Scientist: The target is an immunity protein from Gammaproteobacteria, possibly a single domain of it: MIDFKAMIEKERVYDVVSFFAGCTKGIGYPQLDNFFVRYRFNVVSNGELSKVFDEMLRDGVVNFGNKMLVIKGPNWKEPKFVTEKKYGIS

The starting binder is a nanobody, numbered sequentially along its chain: QVQLVESGGGLVQPGGSLRLSCAASGFTLSDYYMTWVRQAPGKGPEWIAVIGEFTVLNRTDSTKGRFTISRDNAKNTLYLQMTSLKPEDTALYYCAKVNSATNDIDYRGPGTQVTVSS

A model of the two together, with the target as the first chain:
Amino acid sequence: MIDFKAMIEKERVYDVVSFFAGCTKGIGYPQLDNFFVRYRFNVVSNGELSKVFDEMLRDGVVNFGNKMLVIKGPNWKEPKFVTEKKYGIS
Amino acid sequence: QVQLVESGGGLVQPGGSLRLSCAASGFTLSDYYMTWVRQAPGKGPEWIAVIGEFTVLNRTDSTKGRFTISRDNAKNTLYLQMTSLKPEDTALYYCAKVNSATNDIDYRGPGTQVTVSS
């Protein structure tokens, strides 16, 4: 079971977004937003999530799938904390 | 009762501008992700942009920098400001409410036709 609270609180916004975009089906933007609202609200309310996401789109790290879906972009790379299997990631 | 009503469409020359409006009733527009979608004959629906409480997502590359989604919470109204219009922008434009649980549209308006032609 992944410790999302610890992951979202401790890791860079960029790396958390990368993690979710890299999940098998990606993540809907409303669900991505809700993860940050729940565990790290200031990143949402101060515009940091929006700014980081826009940069990641521009840089090809993430991309849009259908509708609201966020998926890997061509320049996506696995975050280090995923490779290190932190927070209960297998 | 949820209702969305678009206005502001019409015939415009290439290079022109239009502002589309979407009046919402039966719900508070700022509580939801809202989108402008366009549908041209023979093409699938294109999500132009999405607006949420804290963010704007520009979905269609060909309209980025030319089309701007916004809202007026006091009027419960969504807007699409369109500039530098091109013939390929010709479509039915509608606003829609996104269901955050399904990530799909649950309500849309009837749409307003935009035709860009000489």
């Amino acid at each position: 079971m992944i410790d999302f609270k610890a992951m979202i609180e401790k890791e860079r916004v960029y790396d958390v977004v990368s993690f979710f975009a890299g999940c098998t089906k990606g993540i809907g933007y409303p669900q991505l937003d809700n993860f940050f609202v729940r565990y790290r609200f200031n990143v949402v309310s101060n515009g940091e999530l929006s700014k980081v996401f826009d940069e990641m789109l521009r840089d090809g790290v993430v991309n849009f799938g259908n509708k609201m879906l966020v998926i890997k972009g061509p320049n996506w790379k696995e975050p280090k904390f995923v490779t290190e299997k932190k927070y209960g990631i297998s | 009762q949820v209702q969305l009503v678009e206005s502001g469409g019409g015939l415009v020359q290439p290079g022109g501008s239009l502002r589309l409006s979407c009046a919402a009733s039966g719900f508070t527009l700022s509580d939801y992700y809202m989108t402008w979608v366009r549908q041209a004959p023979g093409k699938g629906p294109e999500w132009i942009a999405v607006i949420g409480e804290f963010t704007v997502l520009n979905r269609t590359d060909s309209t980025k920098g030319r089309f701007t989604i916004s809202r007026d919470n006091a009027k419960n109204t969504l807007y699409l400001q369109m500039t530098s219009l091109k013939p390929e922008d010709t479509a039915l434009y509608y606003c829609a409410k996104v269901n955050s649980a399904t990530n799909d549209i649950d309500y849309r308006g009837p749409g307003t036709q935009v035709t860009v032609s000489s």

Where do they meet?

Colleague: The target offers a helical surface including Tyr29, Pro30, Gln31, Asp33 and Phe53, alongside Phe64, Lys67 and Met68 in its strands and a loop. All three binder CDRs and framework Trp47 make contact. Every structure and binding effect here is a model's prediction, with nothing measured.

Scientist: What do the binder mutations p.Asn58Phe and p.Asn103Gln do?

Colleague: Predicted affinity decreases sharply. In CDR2, Asn58 only grazes target Phe64, while CDR3 Asn103 hydrogen-bonds to target Gln31 and rests against Met68. The variant cannot be placed reliably, so the cause is unclear.

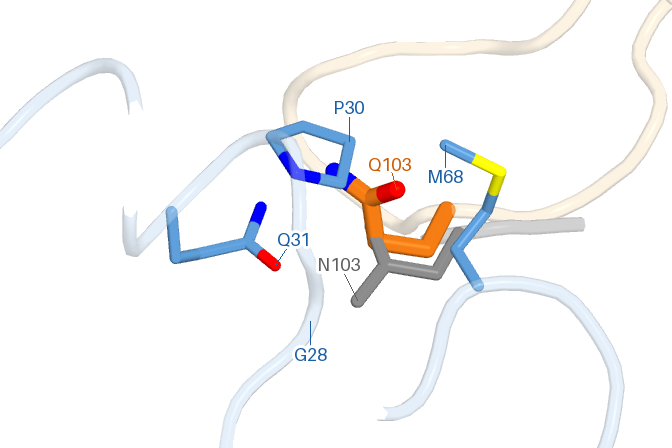
Binder p.Asn103Gln overlaid on the earlier pose, with the old side chain gray, the new one orange, and target Pro30, Gln31 and Met68 blue. Dashes in these pictures mark polar contacts in a single prediction; some don't hold up in repeat predictions, and the text doesn't count them.

Scientist: And p.Ala101Val with p.Asn103Pro?

Colleague: This variant underperforms badly in silico. Binder Ala101 has no stable contact, and proline lacks the amide that Asn103 offers target Gln31. That may matter, but no dependable arrangement emerges to show it.

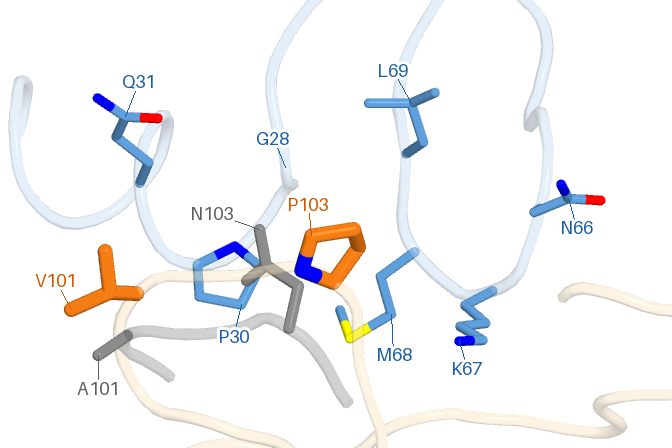
Binder p.Asn103Pro and p.Ala101Val with target Gln31, Lys67 and Met68.

Scientist: What about p.Val98Gly?

Colleague: It is expected to reduce affinity greatly. Val98 in CDR3 only brushes target Met68, yet the glycine variant has no convincing fit. Perhaps valine braces the loop and glycine loosens it.

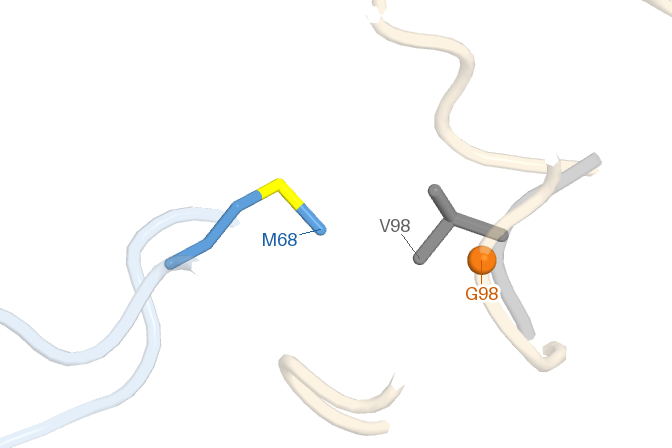
Binder p.Val98Gly with target Met68.

Scientist: How do p.Leu57Tyr and p.Ser100Pro fare?

Colleague: Predicted affinity increases, and this becomes the working design. In CDR2, Tyr57 keeps leucine's contacts with target Tyr29 and Phe53, trades Phe64 for Ser50, and hydrogen-bonds to Asp54. A hydroxyl-tipped ring plausibly suits this aromatic patch with its polar edge. Binder Pro100 loses serine's backbone bond to target Gln31 but meets Pro30. The binder also shifts, and neither mutation can take sole credit.

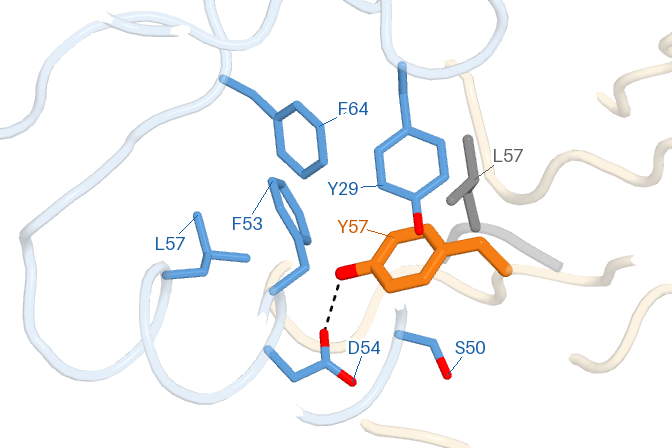
Binder p.Leu57Tyr with target Tyr29, Phe53 and Asp54, the old binder overlaid on the new pose.

Scientist: What follows from p.Pro100Phe?

Colleague: It is expected to enhance affinity and joins Tyr57 in the working design. Where proline meets only target Pro30, phenylalanine also covers Gln31 and Asn34, and the backbone bond to Gln31 returns. The broader side chain and restored backbone NH probably both help.

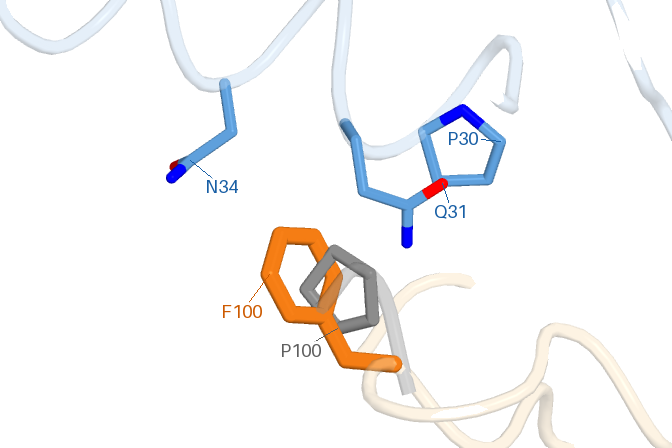
Binder p.Pro100Phe with target Pro30, Gln31 and Asn34.

Scientist: And p.Asn103Asp with p.Asp104Arg?

Colleague: The pair is predicted to bind far worse. Binder Asn103's hydrogen bonds to target Gln31 and the Lys67 backbone disappear, as does binder Asp104's salt bridge to that lysine, and the nanobody repositions. Placing arginine near a positive lysine is probably unfavorable.

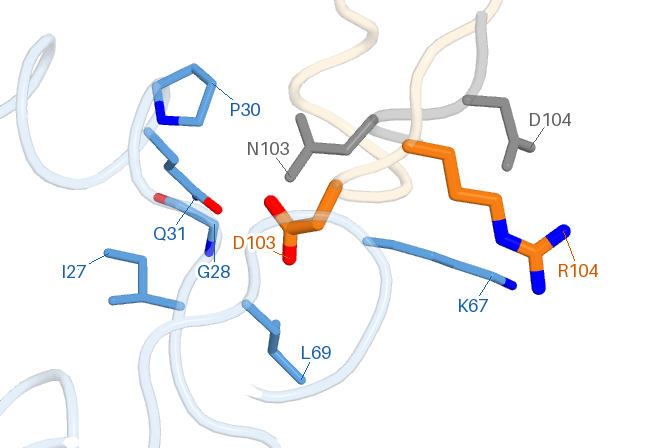
Binder p.Asn103Asp and p.Asp104Arg with target Gln31 and Lys67.

Scientist: What about p.Arg59Leu with p.Phe100Ser?

Colleague: Predicted affinity is about level, so the working design stands. Binder Ser100 keeps only target Pro30, while CDR2 Leu59 retains arginine's contact with target Phe64 and adds Met68. The added hydrophobic contact might offset the lost ring.

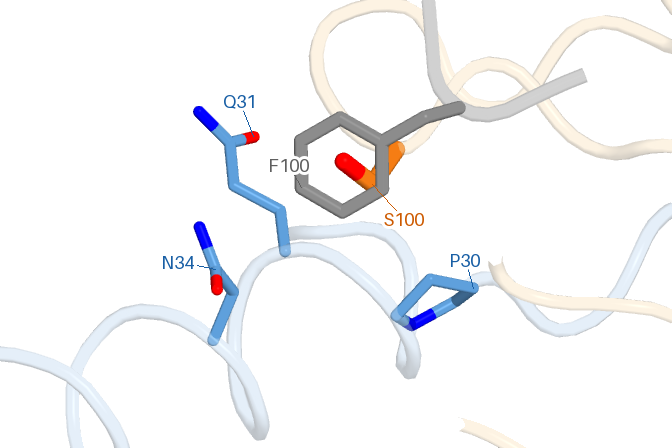
Binder p.Phe100Ser with target Pro30, Gln31 and Asn34.

Scientist: And p.Thr35Ile with p.Asn103Ser?

Colleague: The variant performs comparably in silico and is not kept. Either residue at CDR1 position 35 touches target Met68. Binder Ser103 gives up asparagine's hydrogen bonds and also settles against that methionine. A new bond from binder Trp47 to the target Lys67 backbone may compensate.

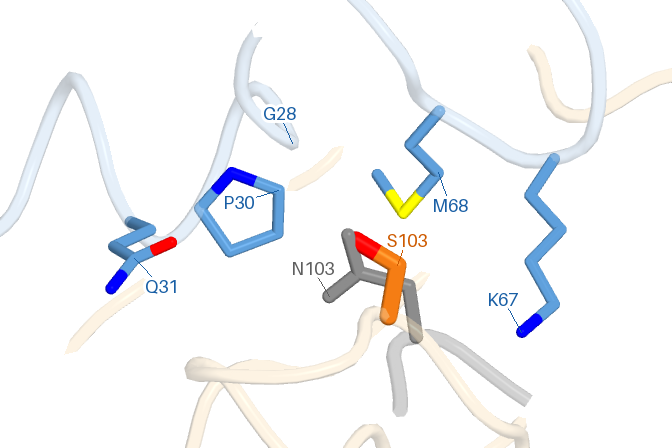
Binder p.Asn103Ser with target Gln31, Lys67 and Met68.

Scientist: What happens with p.Thr55Phe and p.Tyr57His?

Colleague: A large decrease in affinity is predicted. Binder Thr55 and Tyr57 hydrogen-bond to target Asp33 and Asp54, respectively. Phenylalanine has no hydroxyl and histidine reaches less far than tyrosine, so both bonds may suffer, though the new geometry is uncertain.

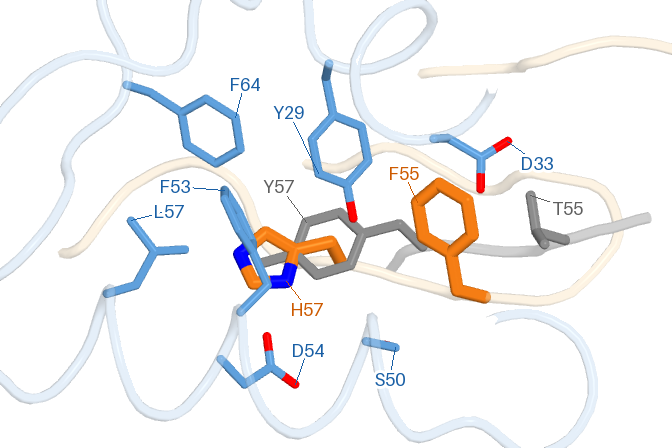
Binder p.Tyr57His and p.Thr55Phe with target Tyr29, Asp33 and Asp54.

Scientist: How about p.Tyr57Arg with p.Asp104Tyr?

Colleague: These are expected to reduce affinity severely. They remove the ring lying against target Tyr29, Phe53 and Phe64, along with the charge paired with target Lys67. Either loss could matter, and no trustworthy placement is found.

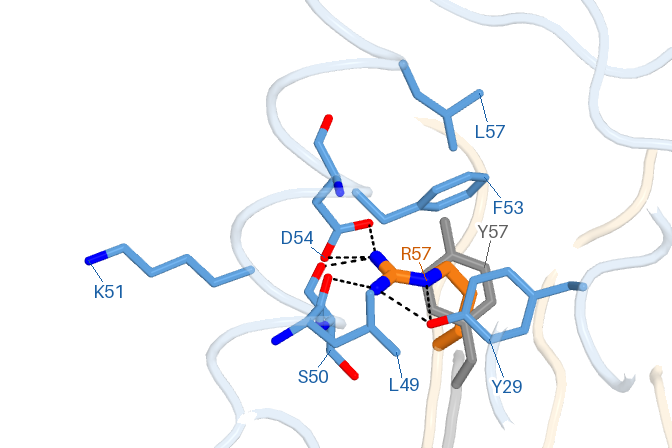
Binder p.Tyr57Arg with target Tyr29, Phe53 and Asp54.

Scientist: And p.Arg59Ser with p.Asn103Arg?

Colleague: This variant is predicted to bind much worse. Serine may be too short to replace binder Arg59 against target Phe64, and Arg103 would bring bulk and positive charge near target Lys67. Without a reliable complex, both are conjectures.

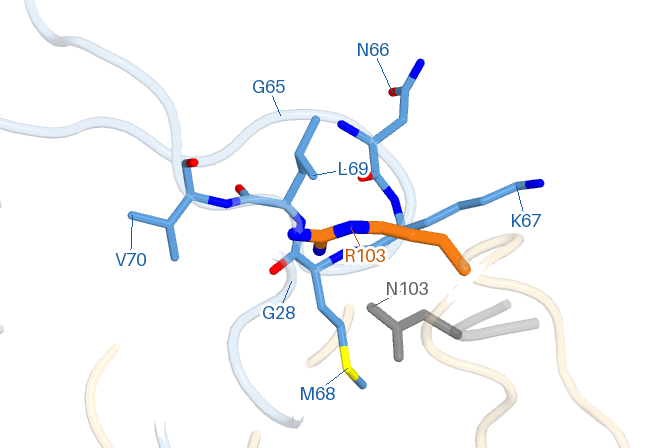
Binder p.Asn103Arg overlaid on the earlier pose, with target Lys67, Met68 and Leu69.

Scientist: What do p.Tyr33Trp and p.Thr102Trp give?

Colleague: Predicted affinity decreases steeply. In CDR1, Trp33 still lies against target Pro30 and Asp33 but loses tyrosine's hydrogen bonds to the Pro30 backbone and Asp33, suggesting that the hydroxyl matters. Binder Thr102 skims target Lys67, and its replacement finds no lasting partner.

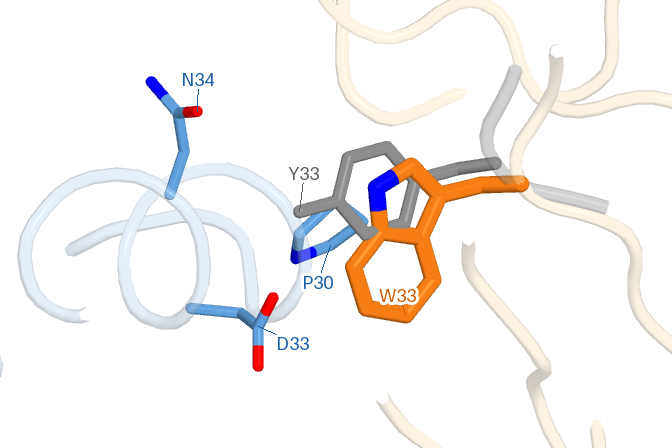
Binder p.Tyr33Trp with target Pro30, Asp33 and Asn34.

Scientist: What about p.Tyr57Leu with p.Asn103Thr?

Colleague: It underperforms the working design by a wide margin in silico. Binder Leu57 keeps the aromatic neighbors but loses the bond to target Asp54. Binder Thr103 touches target Pro30 and Met68 without asparagine's hydrogen bonds. The nanobody shifts, and its Thr55 loses the bond to target Asp33, so several polar losses may add up.

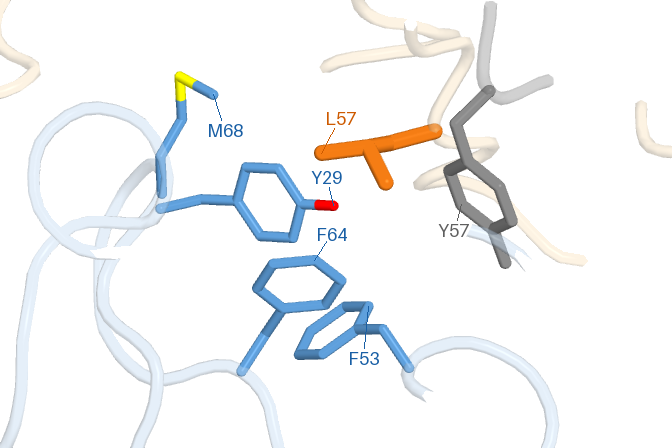
Binder p.Tyr57Leu with target Tyr29, Phe53 and Phe64, the old binder overlaid on the new pose.

Scientist: And p.Phe54His with p.Phe100His?

Colleague: They are predicted to bind worse. In CDR2, His54 keeps target Phe41 but loses Val37, while binder His100 keeps target Pro30 and Asn34 but loses Gln31. Smaller, more polar rings seem to cover these surfaces less well.

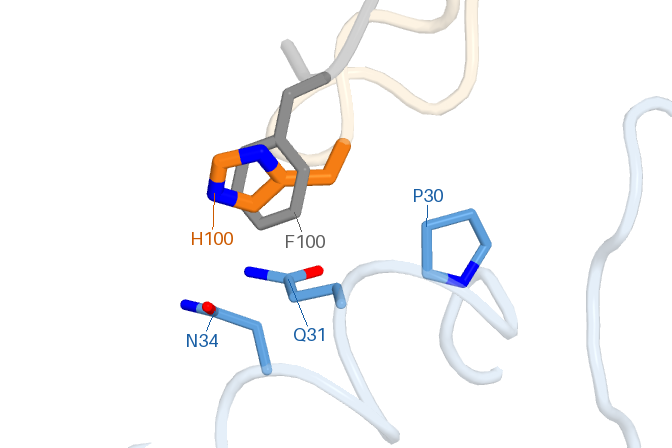
Binder p.Phe100His with target Pro30, Gln31 and Asn34.

Scientist: How do p.Thr102Trp and p.Asp104Val compare?

Colleague: Predicted affinity decreases, leaving the working design unchanged. Binder Trp102 again has no consistent contact, and neutral Val104 cannot form aspartate's salt bridge with target Lys67. That loss is a plausible cause, though it is not isolated.

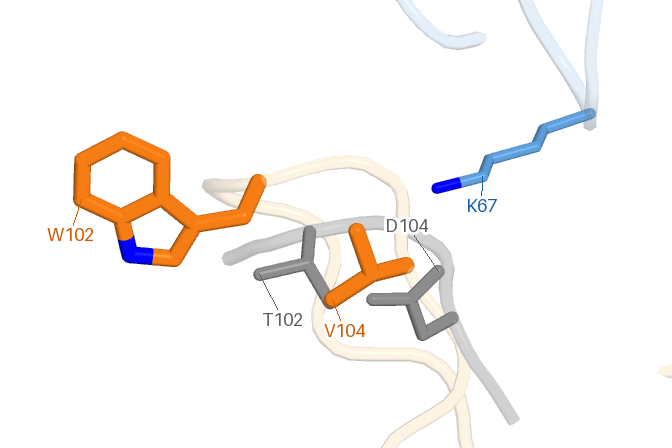
Binder p.Asp104Val and p.Thr102Trp with target Lys67.

Scientist: And p.Gly52Ser with p.Phe100Trp?

Colleague: This variant outperforms the working design in silico and replaces it. In CDR2, Ser52 lightly touches target Asp33, where glycine has no regular contact. Binder Trp100 still covers target Pro30, Gln31 and Asn34, without the backbone bond, and binder Tyr57 gains target Ser50. The larger ring may fit more fully, but the contacts do not settle which mutation helps.

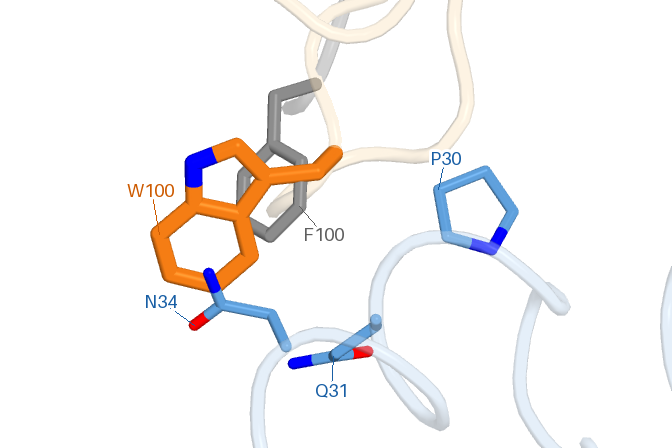
Binder p.Phe100Trp with target Pro30, Gln31 and Asn34.

Scientist: Which design is best overall?

Colleague: The one carrying p.Gly52Ser, p.Leu57Tyr and p.Ser100Trp, which is predicted to bind far better than the start, with a confidently modelled interface: QVQLVESGGGLVQPGGSLRLSCAASGFTLSDYYMTWVRQAPGKGPEWIAVISEFTVYNRTDSTKGRFTISRDNAKNTLYLQMTSLKPEDTALYYCAKVNWATNDIDYRGPGTQVTVSS

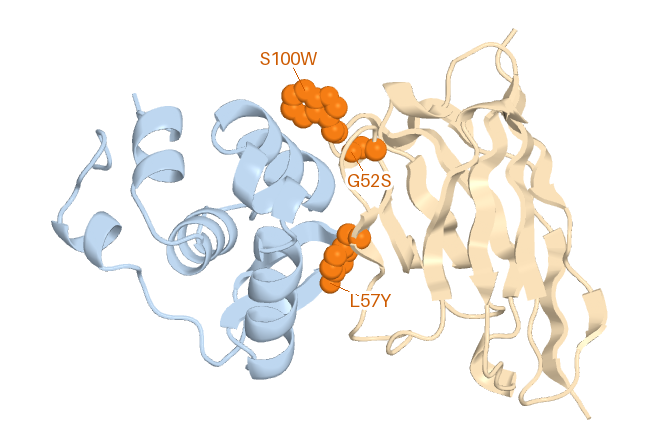
The final complex, with the target pale blue, the binder pale orange, and side chains that differ from the start as orange spheres.

Scientist: So what does this target want from a binder?

Colleague: The predictions favor aromatic packing combined with hydroxyls directed at the target's aspartates. Binder Tyr57 does both, lying against target Tyr29, Phe53 and Phe64 while bonding to Asp54. Binder Tyr33 and Thr55 bond to target Asp33. They also favor a large aromatic at binder position 100 over target Pro30, Gln31 and Asn34, although serine holds level when paired with Leu59.

The favored design keeps binder Phe54 against target Val37 and Phe41, binder Trp47 and Val50 against target Met68, and an acidic residue at 104 for target Lys67. Binder position 103 appears to prefer asparagine, with serine tolerated alongside Ile35. The predictions argue against glycine at 98 and, more tentatively because those mutations come in pairs, against positive charges near target Lys67, histidine in place of the interface aromatics, and removal of the hydroxyls that reach the aspartates.